# Substitutions in a minibinder against a BFN domain-containing protein

The target was a BFN domain-containing protein from Verrucomicrobiota.

Target sequence: MSNDVLEIEVRAVFPTSGGCAVFLGNDEKVFIIYVDQSVGAAIMMFMRSTPKPRPQTHDLIADILLALGAKVERVIINDFSEGVYYARLIISAENELHERKIVELDARPSDSMAMAIQQHAPIYITRNVWDEVEDMSAVLRKAEEGGPENRTFGGPE

Starting binder sequence: SLRERLEAFQKEREDFQDQFESMKDIFKQLIEENPFFANLSEEAMEAIRKAFDKYRETEEEMAEEEDELEEEVKAEES

Backbone model:
Amino acid sequence: MSNDVLEIEVRAVFPTSGGCAVFLGNDEKVFIIYVDQSVGAAIMMFMRSTPKPRPQTHDLIADILLALGAKVERVIINDFSEGVYYARLIISAENELHERKIVELDARPSDSMAMAIQQHAPIYITRNVWDEVEDMSAVLRKAEEGGPENRTFGGPE
Amino acid sequence: SLRERLEAFQKEREDFQDQFESMKDIFKQLIEENPFFANLSEEAMEAIRKAFDKYRETEEEMAEEEDELEEEVKAEES
Repeated sequence: MSNDVLEIEVRAVFPTSGGCAVFLGNDEKVFIIYVDQSVGAAIMMFMRSTPKPRPQTHDLIADILLALGAKVERVIINDFSEGVYYARLIISAENELHERKIVELDARPSDSMAMAIQQHAPIYITRNVWDEVEDMSAVLRKAEEGGPENRTFGGPE
Repeated sequence: SLRERLEAFQKEREDFQDQFESMKDIFKQLIEENPFFANLSEEAMEAIRKAFDKYRETEEEMAEEEDELEEEVKAEES
């Protein structure tokens, strides 16, 4: 019961001095995961369905997944330790014998989120991590009032 | 400035390379460490090869863009 999962969504992505702040949550609470600039840009492009001038690395792995008869089923943010979030990437796959299997991988939350958004898969968080994250809803509201071009967030620390 | 554009592009290239290394880790976990995929079909192998070829082509294009921008910076600073 304490390890139940909650569905969350990416609510916003804003640039920071060293990357991007990804706001995640639901109607009750929003928290931040900081990611590299390139992954944050990929997330923003996927959220907007923006045409890209060149392939993203996530597009390349998506091509491989398609060729394997695999797809992303869900992402679970399942641990937070020493300021670092961890995620599991849950993939359904079919081998050449037409057998289906669920494959669970450890992946960076940033890559997992980008893949989930690209492939329209749900993102979850475990209850224990959810209970530990700081509510940043007020920070999100202030950032949205300031306009997108002029908003800058500092990274963690 | 052109110098600032060059530095931003070099950072973009570095990030692209780092991101690809992370994706290769996912591929390793999914395929190489998973006996479920011990016998890949020729079609699957070809698709994987094509994906890595696209990455290589993208890297070459970015390298050409960087070289071009470096020449513009050099011309401006001369």

All structures and binding outcomes here were predicted by computer, and none was measured.

1. The first step combined Ala47Trp and Glu65Asp in the binder's second helix, where Ala47 lay against target Ala67 and Glu65 formed a salt bridge with target Arg54. The pair seemed not to matter for predicted binding, so the starting design remained the reference, the best design so far. Tryptophan found no additional partner, and the shorter aspartate lost the bridge, suggesting that this charge pair was dispensable.

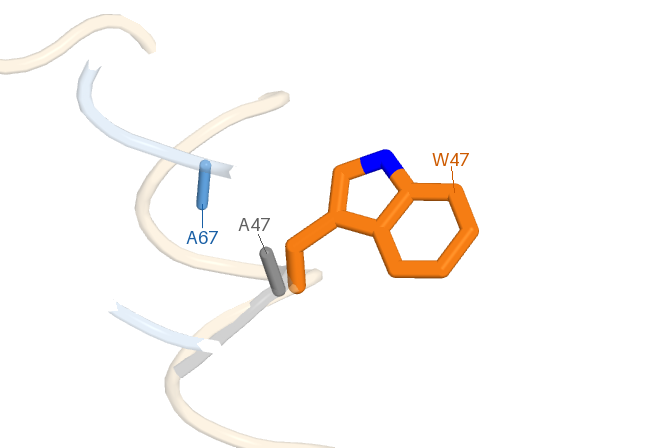
Ala47Trp beside target Ala67, with the old side chain gray, the new one orange and the target blue. In every panel, a dashed line is a polar contact in that particular model; some don't hold up in repeat predictions, and the text doesn't count them.

2. Asn34Tyr, Phe36Asp and Asn39Phe altered the binder's loop. Both asparagines only grazed the target, while Phe36 rested on target Ala93 to Asn95 and Glu99 to Lys101. The set was expected to leave binding about unchanged and was not kept. Binder Asp36 surrendered most of that packing, but Tyr34 settled on target Lys101 and Val103, and Phe39 on target Glu96, perhaps in compensation.

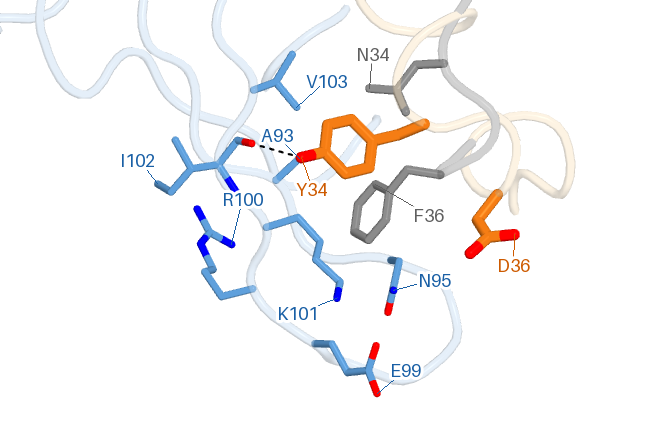
Phe36Asp and Asn34Tyr with target Ala93, Asn95 and Glu99 to Val103.

3. Asn34Trp replaced a loop residue that brushed target Lys101 and Val103, and Thr58Tyr a second-helix residue touching target Arg54. With both, the modelled complex was about as stable as before, and the reference stood. Tyr58 added target Pro55, but Trp34 found no lasting partner and binder Met62 left Arg54, so the extra bulk apparently bought little.

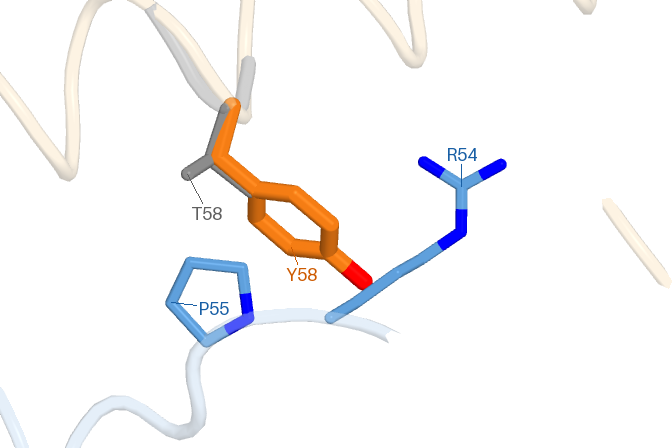
Thr58Tyr with target Arg54 and Pro55.

4. In the first helix, Glu12Asn changed a residue that formed a salt bridge with target Arg54, and Leu30Val shortened one that touched target Val103. Against the reference, the pair likely lost on predicted binding and was dropped. The binder could not be placed reliably, so contacts could not explain the loss or assign it to either substitution.

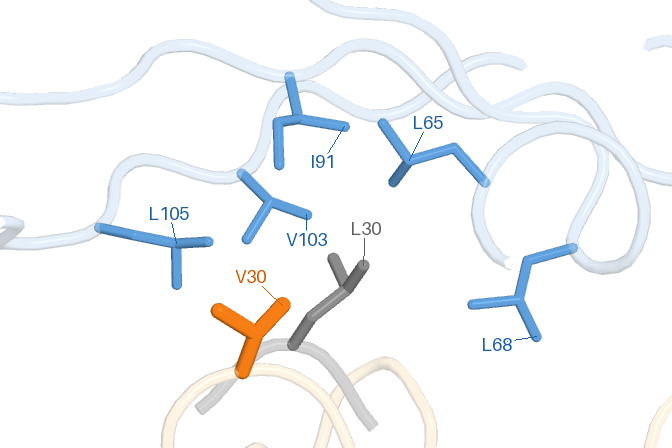
Leu30Val with target Leu65, Leu68, Ile91, Val103 and Leu105.

5. Gln29Leu in the first helix came with Phe37Tyr in the loop. Gln29 had touched target Leu105 and hydrogen-bonded to the Asp106 backbone, while Phe37 lay on target Leu68 and Ala93. The pair appeared inconsequential for computed binding and was set aside. Leu29 met target Val103 and Leu105, and Tyr37 stayed on Leu68, bonding to its backbone. Losses elsewhere, including binder Ser22's hydrogen bond to target Arg108, may have offset the gains.

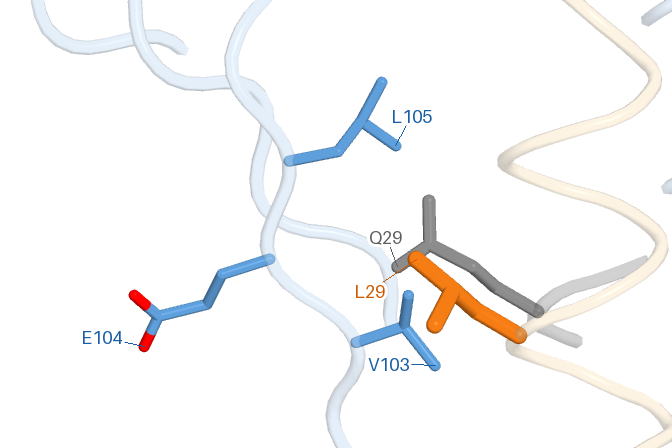
Gln29Leu with target Val103, Glu104 and Leu105, the old binder overlaid on the new pose.

6. Phe16Tyr and Ile26Pro changed first-helix residues that touched target Thr57 and Ala107, respectively. They seemed to make little difference to predicted binding, and neither was retained. Tyr16 made a backbone hydrogen bond to Thr57, while Pro26 hardly reached the target. Proline usually strains a helix, but new contacts from binder Phe27 to target Ile61 and Leu65 may have balanced any cost.

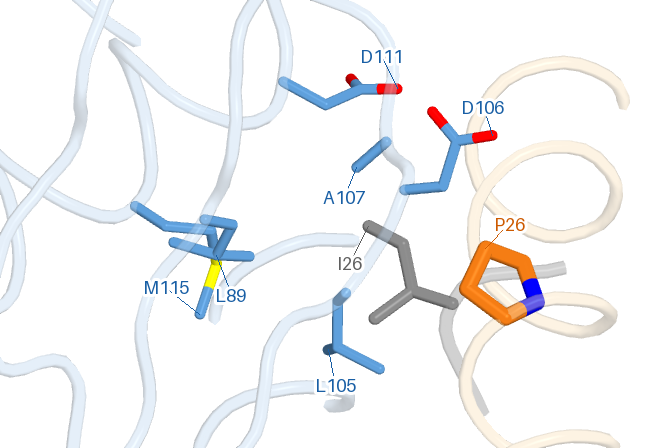
Ile26Pro with target residues including Leu105, Asp106 and Ala107.

7. Asn39Glu in the loop and Tyr55Phe in the second helix replaced residues that skimmed target Glu96 and Leu60, respectively. The complex was expected to hold about as well as before, leaving the reference in place. Glu39 had no stable contact, and Phe55 leaned on target Thr57 and Leu60, so a more hydrophobic ring there offered no evident advantage.

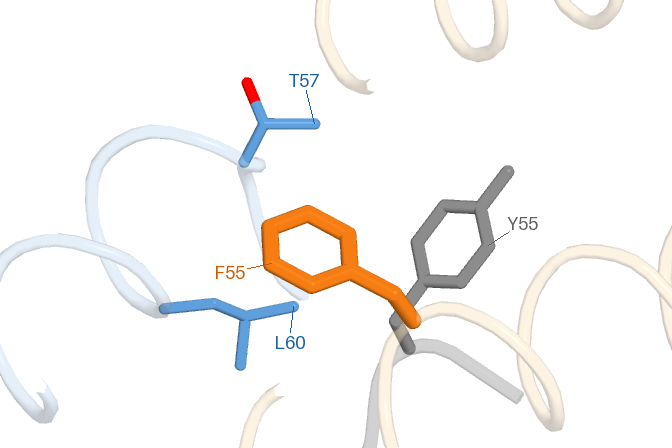
Tyr55Phe with target Thr57 and Leu60.

8. Gln19Asn and Phe27Tyr altered the first helix, where Gln19 touched target Thr57 and His58 and Phe27 touched target Ile64. With both, the predicted complex was more stable, and this design became the reference. Asn19 kept Thr57 and hydrogen-bonded to target Ser38, Tyr27 stayed on Ile64, and binder Ile26 gained target Met115. The shorter amide may have suited this polar patch, although neither substitution was tested alone.

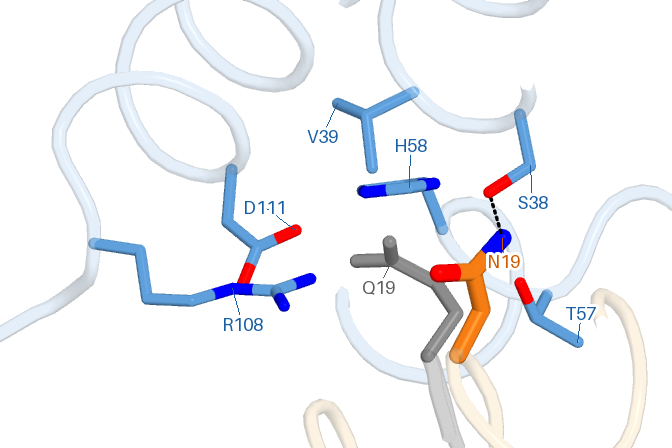
Gln19Asn with target residues including Ser38, Thr57, His58 and Arg108.

9. Phe9Glu and Thr58Asp put an acid in each helix near target Arg54, which Phe9 had grazed and Thr58 had rested against. They likely tied with the reference on predicted binding and were not kept. Neither formed a salt bridge: Glu9 had no steady partner and Asp58 only brushed target Pro55. A nearby opposite charge was apparently not enough without suitable reach and direction.

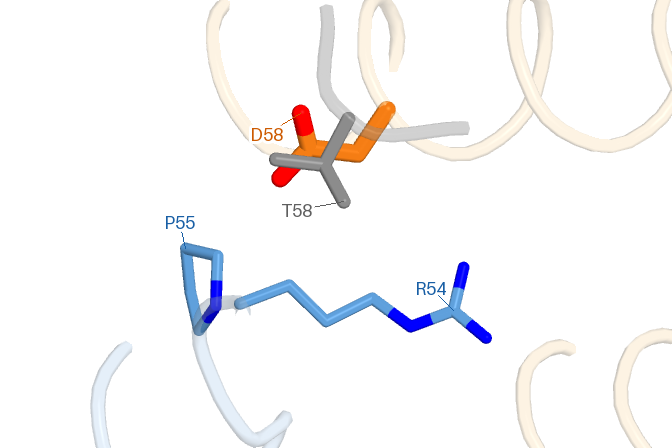
Thr58Asp with target Arg54 and Pro55.

10. Tyr55Gln and Thr58Glu changed the second helix. Tyr55 had spread over target Pro55, Thr57, Asp59 and Leu60, while Thr58 touched target Arg54. The pair appeared beneficial to modelled binding and was carried forward. Gln55 kept Leu60 and hydrogen-bonded to the backbone of target Gln56, while Glu58, longer than aspartate, formed a salt bridge with Arg54 and lay against Pro55. Either residue's fit to this target loop could have supplied the gain.

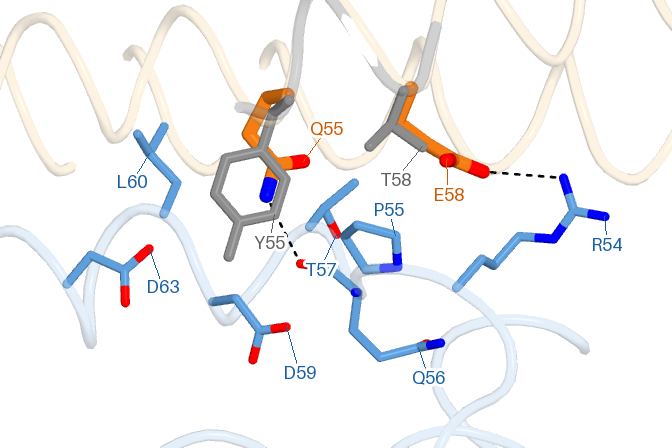
Tyr55Gln and Thr58Glu with target residues including Arg54, Pro55, Gln56 and Leu60.

11. Lys11Gln and Phe20Leu in the first helix accompanied Glu58Val. Lys11 had no stable contact, Phe20 touched target Leu60, and Glu58 held the new bridge to target Arg54. The trio seemed to help predicted binding and entered the reference. Gln11 remained free, Leu20 only skimmed target Thr57 and Leu60, and Val58 kept just target Pro55. The thinner contacts did not explain the gain, but position 58 evidently needed no charge.

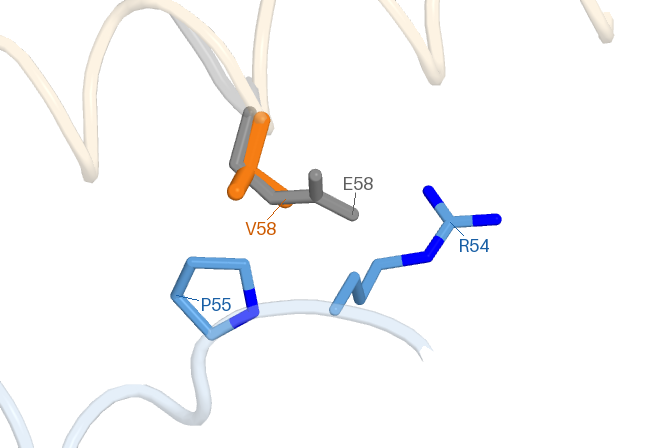
Glu58Val with target Arg54 and Pro55.

12. Asp15Gln replaced a first-helix residue touching target Ser38, and Gln55His the residue that engaged target Gln56 and Leu60. Together they were expected to weaken the complex and were discarded. Gln15 met target Asp36 and bonded to the Ser38 backbone, while His55 kept its predecessor's contacts and added target Asp59. These richer contacts gave no clear reason for the decline.

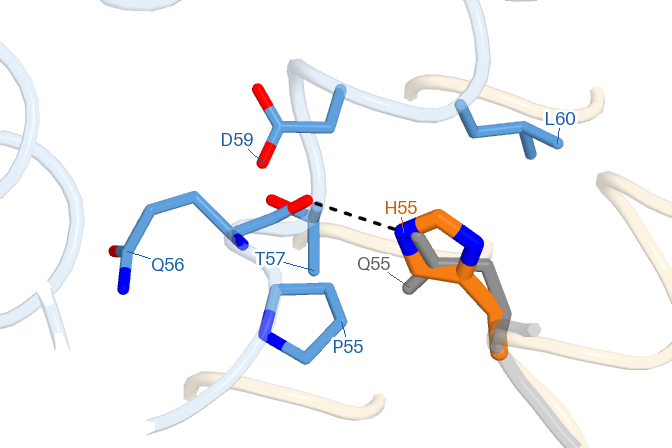
Gln55His with target Pro55, Gln56, Thr57, Asp59 and Leu60.

13. Phe16His and Phe36Tyr exchanged rings that lay on target Thr57 and on target Ala93 and Lys101, respectively. The resulting complex was modelled as about equally stable, and the reference stayed. His16 retained Thr57 and Tyr36 retained only Lys101, suggesting that both sites tolerated a more polar ring.

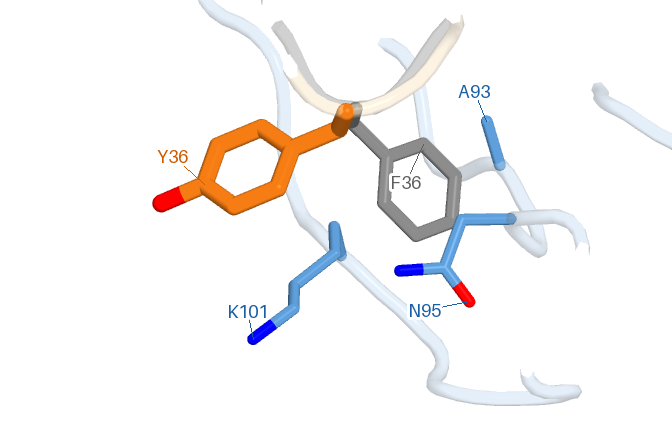
Phe36Tyr with target Ala93, Asn95 and Lys101.

14. Ala44Met and Ala51Leu enlarged two second-helix residues, the first just reaching target Ala67 and the second sitting against target Asp63. The pair likely lost to the reference on computed binding and was dropped. Met44 covered target Ala67 and Leu68, and Leu51 target Asp63 and Ile64. However, binder Lys54 lost its salt bridge to Asp63, and binder Gln55 its bond to target Gln56, so the bulk may have displaced useful polar contacts.

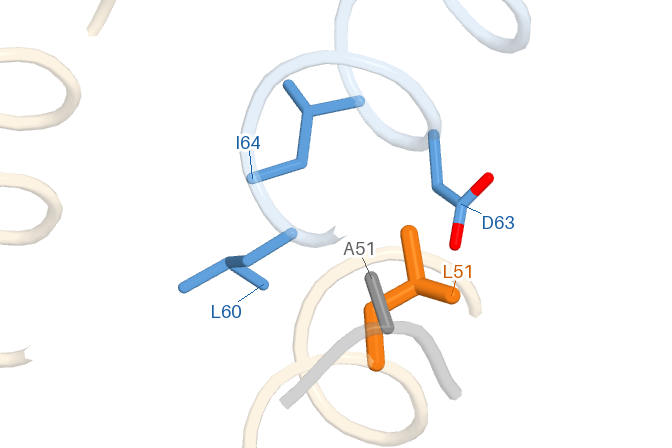
Ala51Leu with target Leu60, Asp63 and Ile64.

15. Gln29Tyr, Phe36Trp and Phe37Lys came together. Gln29 had engaged target Leu105 and Asp106, Phe36 target Ala93 and Lys101, and Phe37 target Leu68 and Ala93. The set appeared detrimental to predicted binding and was not kept. Tyr29 and Trp36 both found hydrophobic partners, but Lys37 made no lasting contact. Since tyrosine had been tolerated at 37, trading that ring for a charge was a plausible, though unisolated, cause.

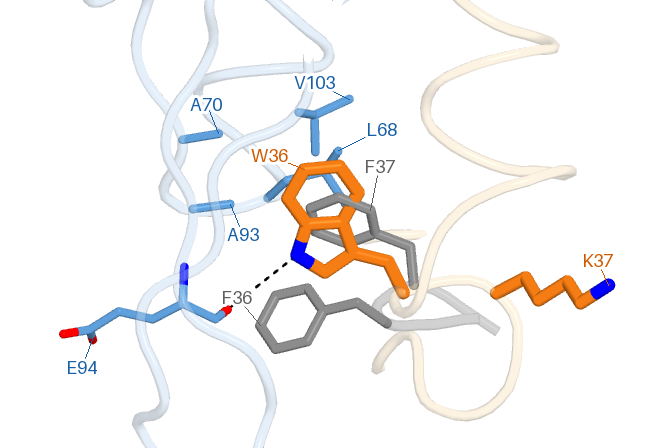
Phe36Trp and Phe37Lys with target Leu68, Ala70, Ala93, Glu94 and Val103, the old binder overlaid on the new pose.

16. Asp15Pro and Tyr27Val changed first-helix residues resting on target Ser38 and Ile64, and Glu61Thr a second-helix residue grazing target Arg54. They seemed to hurt predicted binding severely and were rejected. Pro15 and Val27 scarcely reached the target, and Thr61 had no steady partner. Proline may have distorted the helix, and valine was probably too short to replace the ring on Ile64.

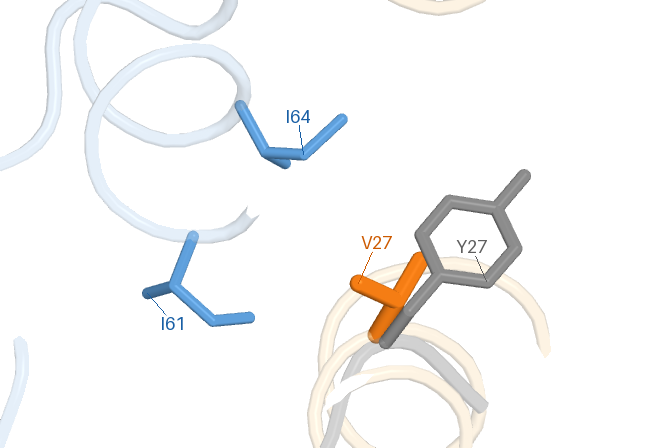
Tyr27Val with target Ile61 and Ile64.

17. Leu20Val shortened a residue that skimmed target Thr57 and Leu60, while Lys54His replaced the second-helix lysine paired with target Asp63. They were expected to weaken the complex greatly, so the reference held. Val20 only brushed Thr57, and His54 lay on target Pro55 without the salt bridge. Binder Gln55 also lost its bond to target Gln56. The same two links had broken in step 14, which suggested that they mattered, although valine's poor helix-forming tendency could have contributed.

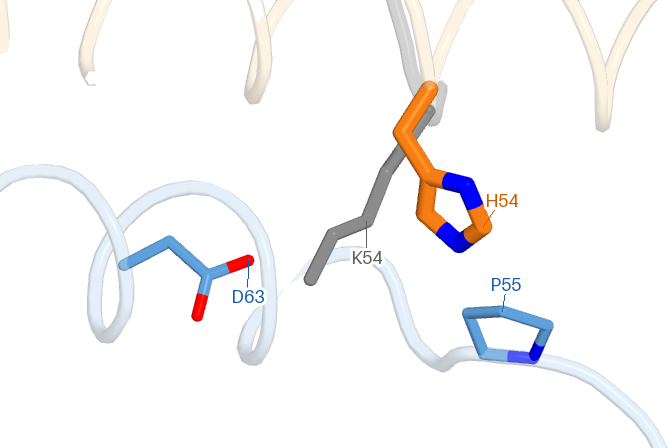
Lys54His with target Pro55 and Asp63.

18. Phe36Leu replaced the loop ring on target Ala93 and Lys101, and Glu61Tyr a residue at the fringe of target Arg54. With both, the predicted complex was about as stable as before, and neither was adopted. Leu36 touched target Asn95 and Lys101. Tyr61 settled against Arg54 as binder Glu65 lost its bridge there, possibly an even exchange.

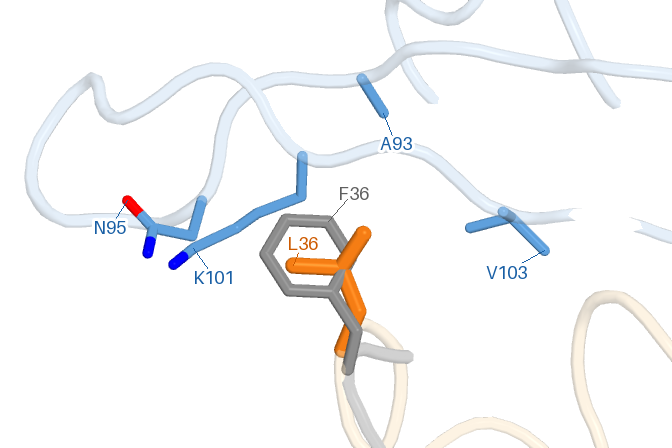
Phe36Leu with target Ala93, Asn95, Lys101 and Val103.

The best design overall came from step 11 and was predicted to bind far better than the start. It carried Lys11Gln, Gln19Asn, Phe20Leu, Phe27Tyr, Tyr55Gln and Thr58Val.

Final binder sequence: SLRERLEAFQQEREDFQDNLESMKDIYKQLIEENPFFANLSEEAMEAIRKAFDKQREVEEEMAEEEDELEEEVKAEES

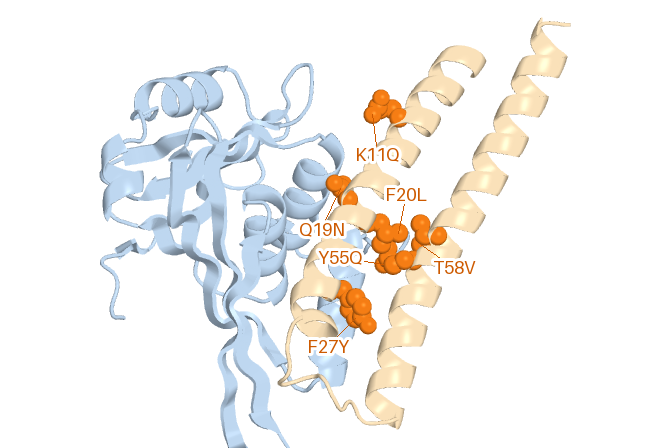
The final complex, with the target pale blue, the binder pale orange and side chains that differ from the start as orange spheres.

The predictions favored a binder that covered the target's hydrophobic surface and placed polar groups precisely around it. In the final model, binder Met23 and Ile26 met target Ile61, Tyr27 and Ile48 met target Ile64, Leu30 met target Ile91 and Leu105, and Ile31 and Phe37 met target Leu68. Aromatic rings at 27 and 37 seemed worth keeping.

Among the polar contacts, the favored design had Asn19 bonding to target Ser38 and Arg108, Ser22 to target Arg108 and Asp111, and Gln55 to the target Gln56 backbone, with Lys54 paired to target Asp63. A small residue at 51 appeared to leave room for those last two links, and valine sufficed at 58. Binder position 36 accepted varied side chains, and the salt bridges from 58 and 65 to target Arg54 seemed optional.

The predictions disfavored designs with valine at 20, 27 or 30, added bulk at 44 and 51, lysine at 37, histidine at 54 or 55, asparagine at 12, or glutamine or proline at 15. Each came with other substitutions, so these remained cautions about combinations. Added contacts alone were a poor guide to predicted binding.